The target is the tyrosine recombinase XerC from Gimesia: MAKLQTVQEFVTAYLKHVKAGMSPSTLKTYTKNLKPFLERFHNRCFSDLEPFEIEEYFDQVKLKQDGSEKAPDTIRLLMTAFENLQKWGIENKQLQERVAPRMKKPKGRRRERLPNERERELLLRAASPAFRLVYKALRQSGCRPNEMARAMIADLVTFDDSRMVVLSDHKTAKKTGEARRIPVGEKLGALIDASIGDRTEGPLFLSPRGSPWTAATLSKTFYRLRKRLNLADDLVLYLTRHEHATQVYSKTKDIHATARALGHSSIQTTQRYVKDNVEELTTNQDCVE

The starting design is an 80-residue minibinder: MTAEENRDLERRTEALEREFARLEKGATEEELQAFMLKARKVLAAMAIYDPSEVKDLFERVFVLYRKARRLKRRVREAAQ

A model of the two together, with the target as the first chain:
Amino acid sequence: MAKLQTVQEFVTAYLKHVKAGMSPSTLKTYTKNLKPFLERFHNRCFSDLEPFEIEEYFDQVKLKQDGSEKAPDTIRLLMTAFENLQKWGIENKQLQERVAPRMKKPKGRRRERLPNERERELLLRAASPAFRLVYKALRQSGCRPNEMARAMIADLVTFDDSRMVVLSDHKTAKKTGEARRIPVGEKLGALIDASIGDRTEGPLFLSPRGSPWTAATLSKTFYRLRKRLNLADDLVLYLTRHEHATQVYSKTKDIHATARALGHSSIQTTQRYVKDNVEELTTNQDCVE
Amino acid sequence: MTAEENRDLERRTEALEREFARLEKGATEEELQAFMLKARKVLAAMAIYDPSEVKDLFERVFVLYRKARRLKRRVREAAQ
């Protein structure tokens, strides 16, 4: 590699490295967050920058036009992009030492969010078959992770041509005396059928090693996938329930249908109510993509 | 999904479509129940794949399943 001198040369070479080895999302983020550094220093020799110049740069770039500070996450990303550029320069023997001392980064207030379509595709493609099935089931049903993890084949009951998972030992059941009922439409049914295969006993969904899932092991598996894929750390497992509700509302435009799909206490789930409404419940569930 | 896997799912879907066409002309409740179980097995075989890979095939089988269920109900009601 030719000797790098200017900030422009360093950033250009670094972003080529990021493009080759990291996600497109990471490339976009680092490109955005190195742009102000380039605007200020592009033709300067990187190793000639003094610590006070870097401090002044961050003191200025932290501020909005009105003089208030940018969001902590924004400041954190600006600092991270610079730190990684500097680290890369040292690791590739283009810098002998740090130009600026390590700076304390603000702790971001992370807003938990839904995965976008690309993030979802990456997660599902990278997941083991076992985790893919249970993750898709959480999305399709809107169930809490512990509900799906604890569901047993014995809990799967058939009413005429319709199926339902009935959980008698559930927090809602302990409060209301009513069992938690999860309608099984054709999409959720396909996931359950794929998971249980020829089994007649045990959990609906098993881990890759054949053990039962727990809410904790589901969350840990999701965390490891997210980390391996270098995805944003504001993605969390329990958002599958929110994603389900959003899709049901978006397609039905009916808040009561959405509440019924989630099993909210404002709608009684008596045996008679469930029988009378099974087709609606499964139809609404099956609208989820 | 490999091209071989896709061809297998396509073949199985087409077989279900041909079988249902015969069943529409006259079928017992038992024949329709057996058909519905076959359709569920094909839906299950597609469940592992990304929805974008199997959306068309899944919908074709899903439609057949619903049609068979509706026909089964009519056959049962006519026998009562």

The site on the target combines nonpolar residues (Pro129, Leu133, Ala190, Leu191, Ala194) with acidic ones (Asp160, Asp161, Glu186, Asp193, Glu279) and several basic neighbours. The binder meets it with helix 2, helix 3 and the loop between them. All structures and binding outcomes here are computer predictions, not measurements. Every mutation is in the binder, and each variant is compared with the incumbent, the best design so far.

## Arg40 to His

Problem: Arg40, in helix 2, forms a salt bridge with target Asp193 but lies near the like charge of target Arg163. How does histidine fare?

Solution: It ranks far lower, and no reliable bound structure emerges. Shorter and mostly neutral, histidine probably gives up an attraction that outweighs the repulsion.

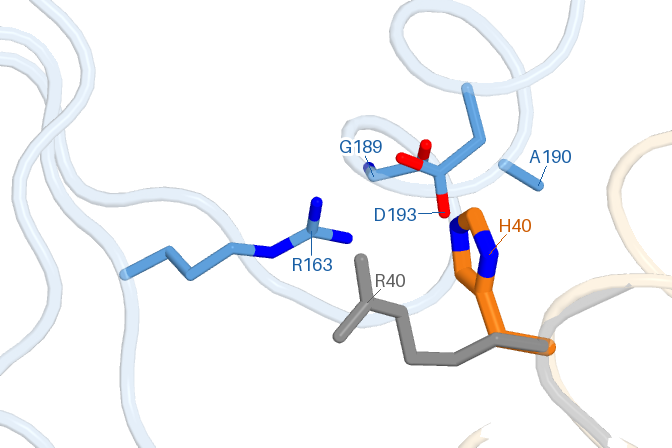
Arg40 (gray) to His (orange), overlaid on the earlier pose, with target Arg163 and Asp193 among the residues in blue. In every panel, a dashed line is a polar contact in that particular model; the description keeps to bonds found in a majority of the models.

## Lys72 to His

Problem: Lys72, in helix 3, rests against target Asp161 and pairs with its charge. What does histidine do here?

Solution: The mutation is expected to hurt. His72 makes no lasting target contact, and binder Arg76 loses its bridge to target Asp160. This acidic loop seems to favor long, positive side chains.

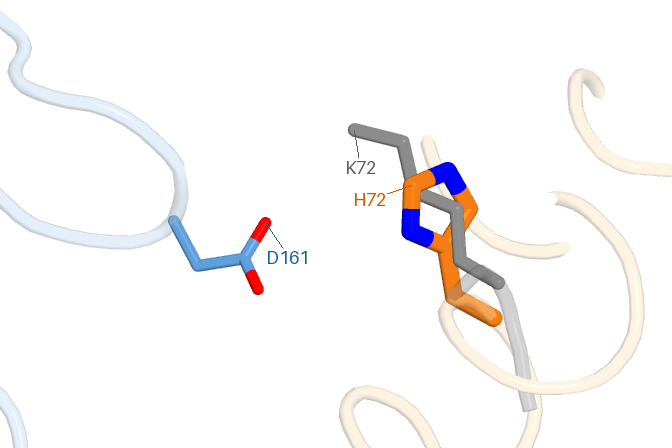
Lys72 to His, beside target Asp161.

## Arg69 to His

Problem: Arg69, in helix 3, touches target Asp161 and bridges to target Glu186. What follows if it becomes histidine?

Solution: The variant ranks far lower and cannot be placed with confidence. Histidine likely lacks the reach and charge to serve both acids.

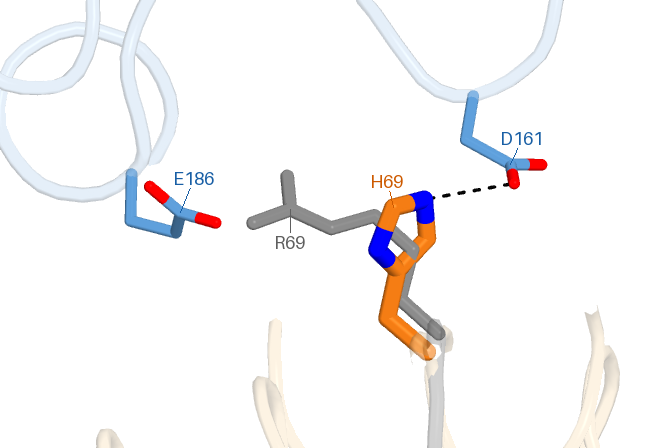
Arg69 to His, with target Asp161 and Glu186.

## Ala47 to Pro

Problem: Ala47 ends helix 2, nestling against target Ala190 and Leu191 with a backbone hydrogen bond to target Lys136. How does proline compare?

Solution: Proline is expected to hurt badly, leaving the binding mode uncertain. Its ring and missing amide hydrogen may distort a turn whose backbone is itself part of the interface.

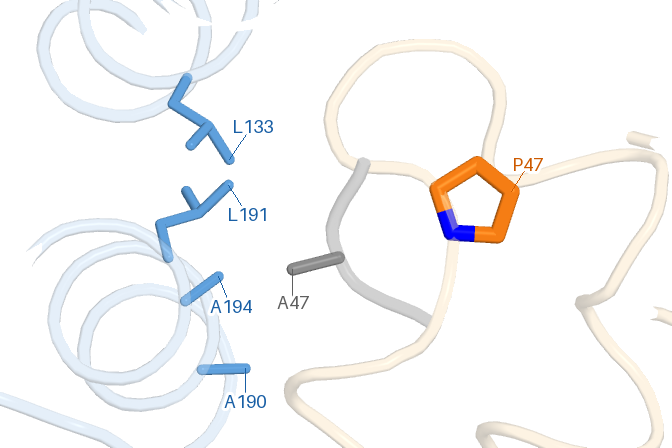
Ala47 to Pro, overlaid on the earlier pose, near target Ala190 and Leu191.

## Pro51 to Glu

Problem: Pro51, at the start of helix 3, only grazes target Lys136. What happens with glutamate?

Solution: This variant ranks higher and becomes the incumbent. Glu51 has no consistent target partner, so the contacts do not explain the gain. One possibility is that its negative charge stabilizes the helix's amino end.

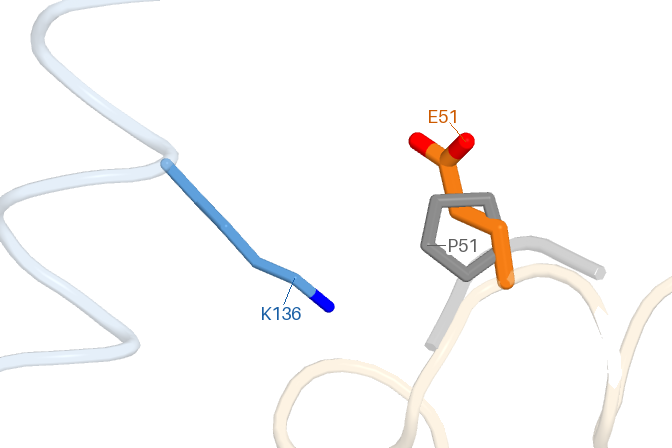
Pro51 to Glu, with target Lys136.

## Asp8 to Glu

Problem: Asp8, in helix 1, has no regular contact with the target. Does lengthening it to glutamate matter?

Solution: The rank is essentially unchanged, and Asp8 stays. Glu8 also sits apart from the target and keeps the same charge.

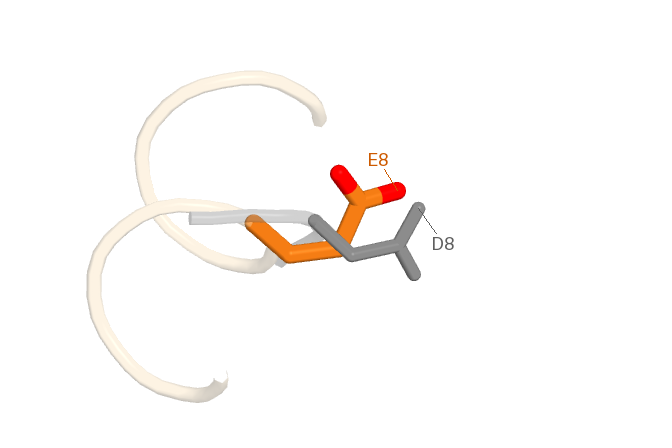
Asp8 to Glu, with no target residue close enough to draw.

## Ala47 to Asp

Problem: The methyl group of Ala47 lies against target Ala190 and Leu191. What if aspartate takes this position?

Solution: The design ranks far lower, with no dependable pose. Burying a carboxylate against nonpolar residues probably strips its water without compensation.

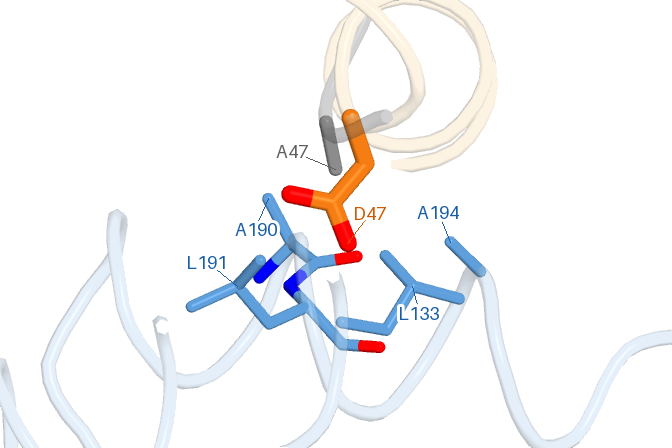
Ala47 to Asp, overlaid on the earlier pose, among target Leu133, Ala190, Leu191 and Ala194.

## Tyr49 to Trp

Problem: Loop residue Tyr49 makes a backbone hydrogen bond to target Lys136. What does the larger tryptophan bring?

Solution: It ranks about level, so tyrosine is retained. Trp49 keeps the hydrogen bond, and one aromatic ring system apparently serves as well as the other.

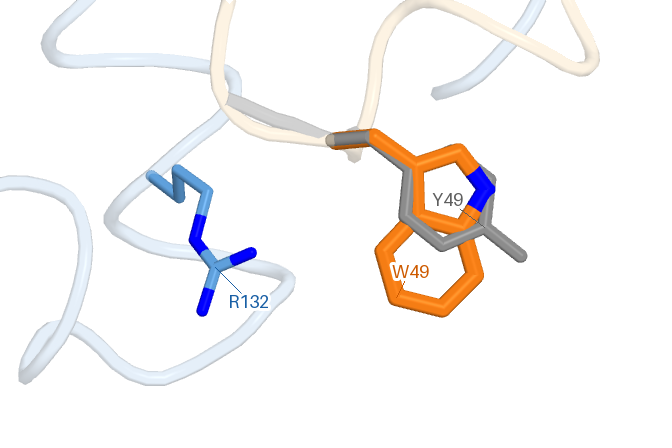
Tyr49 to Trp, beside target Arg132.

## Arg76 to Ser

Problem: In the incumbent, Arg76 of helix 3 pairs with target Asp160. How does serine perform?

Solution: Serine is expected to hurt. It holds no steady contact with the target, presumably because a short, neutral side chain cannot replace the salt bridge.

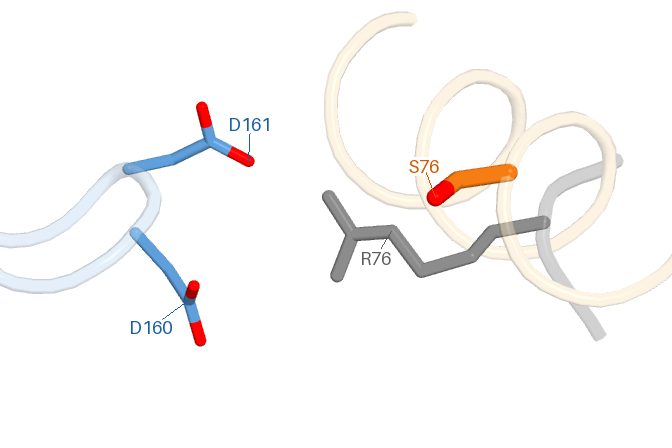
Arg76 to Ser, with target Asp160 and Asp161.

## Met36 to Phe

Problem: Met36, in helix 2, leans on target Asp161. Where does phenylalanine rank?

Solution: It ranks lower. Phe36 merely brushes that aspartate, and its rigid ring may fit beside the polar loop less easily than flexible methionine.

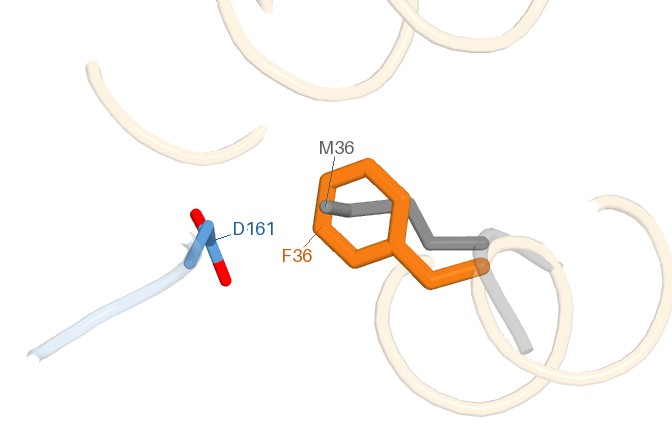
Met36 to Phe near target Asp161, with the old binder overlaid on the new pose.

## Tyr49 to Leu

Problem: Tyr49 engages target Lys136 through a backbone hydrogen bond. What comes of exchanging it for leucine?

Solution: The exchange is expected to hurt. The bond survives and binder Arg76 even gains a bridge to target Asp161, so the contacts leave the drop unexplained. Since tryptophan is tolerated, an aromatic ring may support the loop's shape.

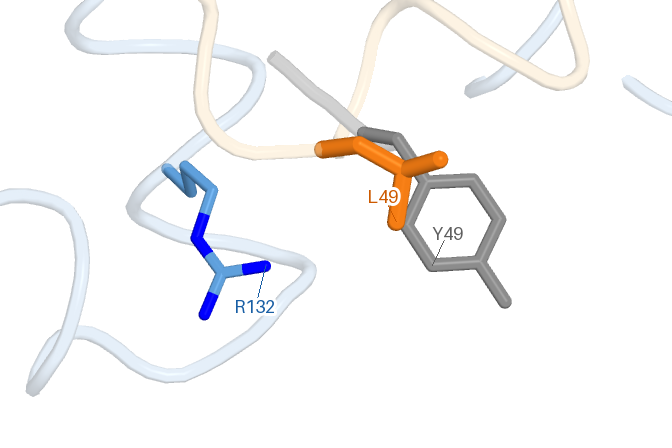
Tyr49 to Leu, beside target Arg132.

## Ala44 to Ile

Problem: Ala44, in helix 2, sits against target Asp193 and Ala194. What is the effect of isoleucine?

Solution: The variant ranks far lower, and its placement is uncertain. The helix probably approaches the target too closely here to admit a branched side chain.

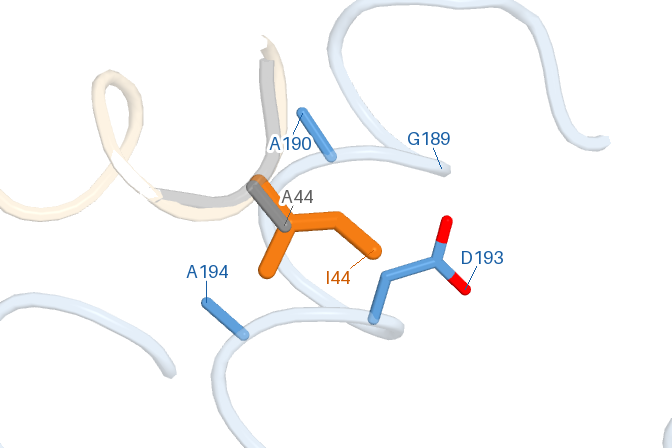
Ala44 to Ile, overlaid on the earlier pose, facing target Gly189, Ala190, Asp193 and Ala194.

## Arg40 to Asn

Problem: Arg40 pairs with target Asp193, close to target Arg163. How does polar, uncharged asparagine do?

Solution: It is expected to hurt greatly, and no trustworthy complex results. Like histidine, it suggests that arginine's length and charge both belong here, though their roles are not separated.

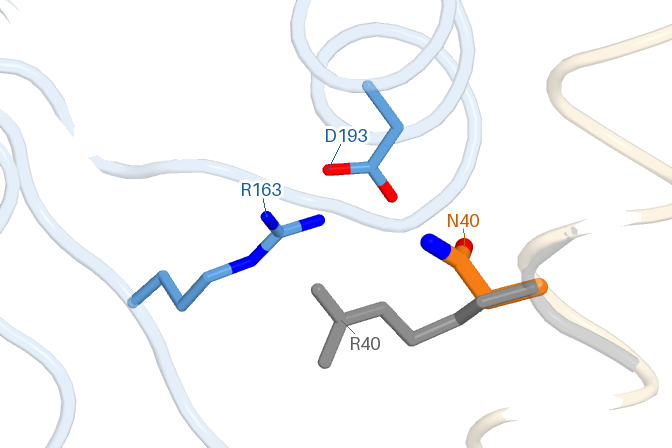
Arg40 to Asn, overlaid on the earlier pose, with target Arg163 and Asp193.

## Ile48 to Phe

Problem: Loop residue Ile48 contacts target Pro129, Arg132 and Leu133, with a backbone hydrogen bond to that arginine. What does phenylalanine change?

Solution: The design ranks lower. Phe48 keeps the bond but trades packing against target Arg132 for Ala194. Binder Met36 leaves target Asp161, while binder Arg76 gains a bridge to it. The bulkier ring may shift how the binder sits.

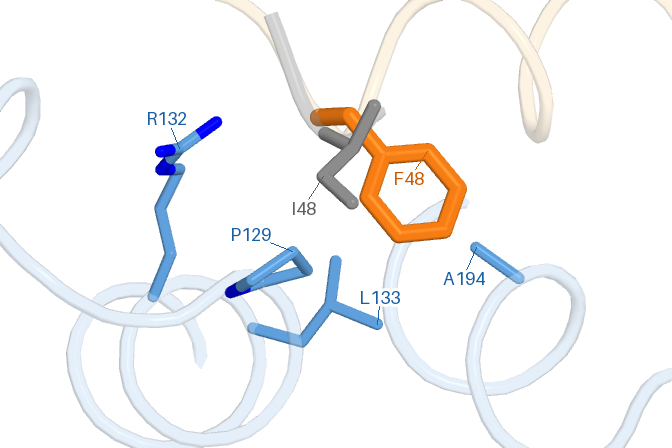
Ile48 to Phe, among target Pro129, Arg132, Leu133 and Ala194.

## Asp50 to Glu

Problem: Asp50, in the loop, skims target Leu124, Arg132 and Lys136. Does glutamate's extra reach alter the ranking?

Solution: Hardly at all, and the incumbent stands. Glu50 settles against target Leu124, binder Phe62 meets target Asp286, and binder Arg73 bridges to target Glu279. Added contacts need not improve predicted binding.

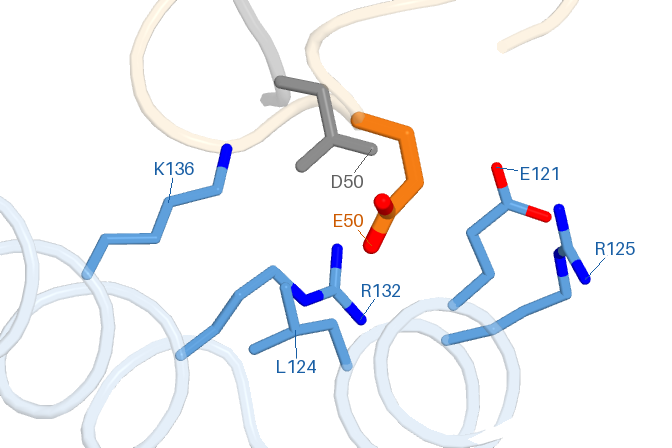
Asp50 to Glu, near target Glu121, Leu124, Arg132 and Lys136.

## Phe62 to Ser

Problem: Phe62, in helix 3, presses against target Glu186. What happens with serine?

Solution: The mutation is expected to help, and joins Glu51 in the incumbent. Ser62 scarcely reaches target Glu186, while binder Arg66 now lies against that acid and binder Arg69 loses its bridge to it. Target Asp161 gains a bridge from binder Arg76 and loses contact with binder Met36. Removing the ring may give the target's Glu186 more suitable, polar surroundings.

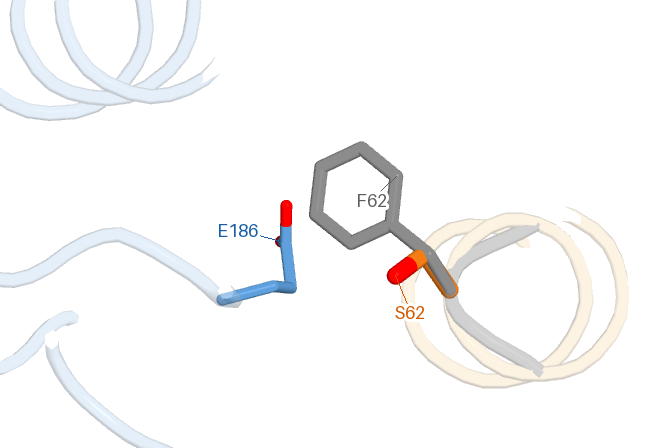
Phe62 to Ser beside target Glu186, with the old binder overlaid on the new pose.

## Arg66 to Lys

Problem: Arg66, in helix 3, both packs against target Glu186 and forms a salt bridge with it. How does lysine compare?

Solution: The two rank about equally, and arginine remains. Lys66 keeps the packing without the bridge, but binder Arg69 regains its own bridge to that glutamate, which may compensate.

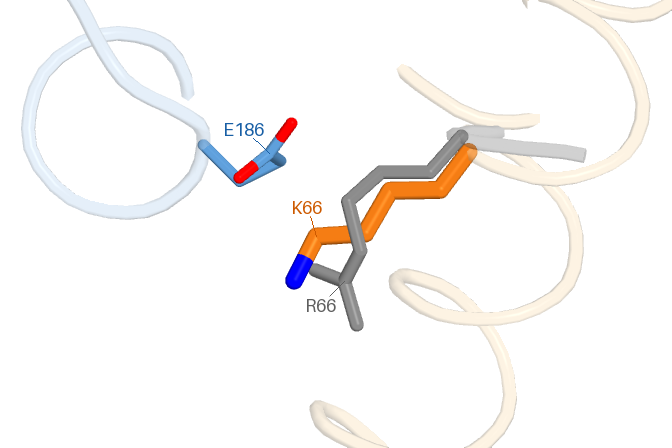
Arg66 to Lys, with target Glu186.

## What the target wants

The best design carries Pro51 to Glu and Phe62 to Ser, and ranks far higher than the start: MTAEENRDLERRTEALEREFARLEKGATEEELQAFMLKARKVLAAMAIYDESEVKDLFERVSVLYRKARRLKRRVREAAQ

Its interface is confidently predicted. In this complex, binder Glu51 bridges to target Lys187 and touches target Glu289, while binder Arg69 pairs with target Glu279.

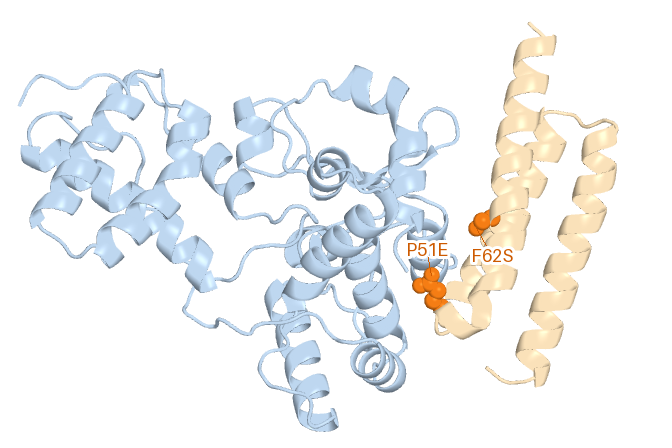
The final complex, with the target pale blue, the binder pale orange, and binder Glu51 and Ser62 as orange spheres.

The predictions favor a close nonpolar fit, with small alanines at binder positions 44 and 47 against the target helix bearing Ala190 and Ala194, and isoleucine at 48 against target Pro129 and Leu133. Binder residues 47 to 49 add backbone hydrogen bonds, with an aromatic side chain preferred at 49.

Around that patch, they favor long, positive side chains facing the target's acids: Arg40 for Asp193, Arg69 for Glu186 or Glu279, Lys72 and Arg76 for the Asp160 and Asp161 loop, and arginine or lysine at 66 for Glu186. Glutamate is preferred over proline at binder position 51, and serine over phenylalanine at 62. They disfavor extra bulk at 36, 44 and 48, proline or negative charge at 47, and shorter, neutral replacements at 40, 69, 72 and 76.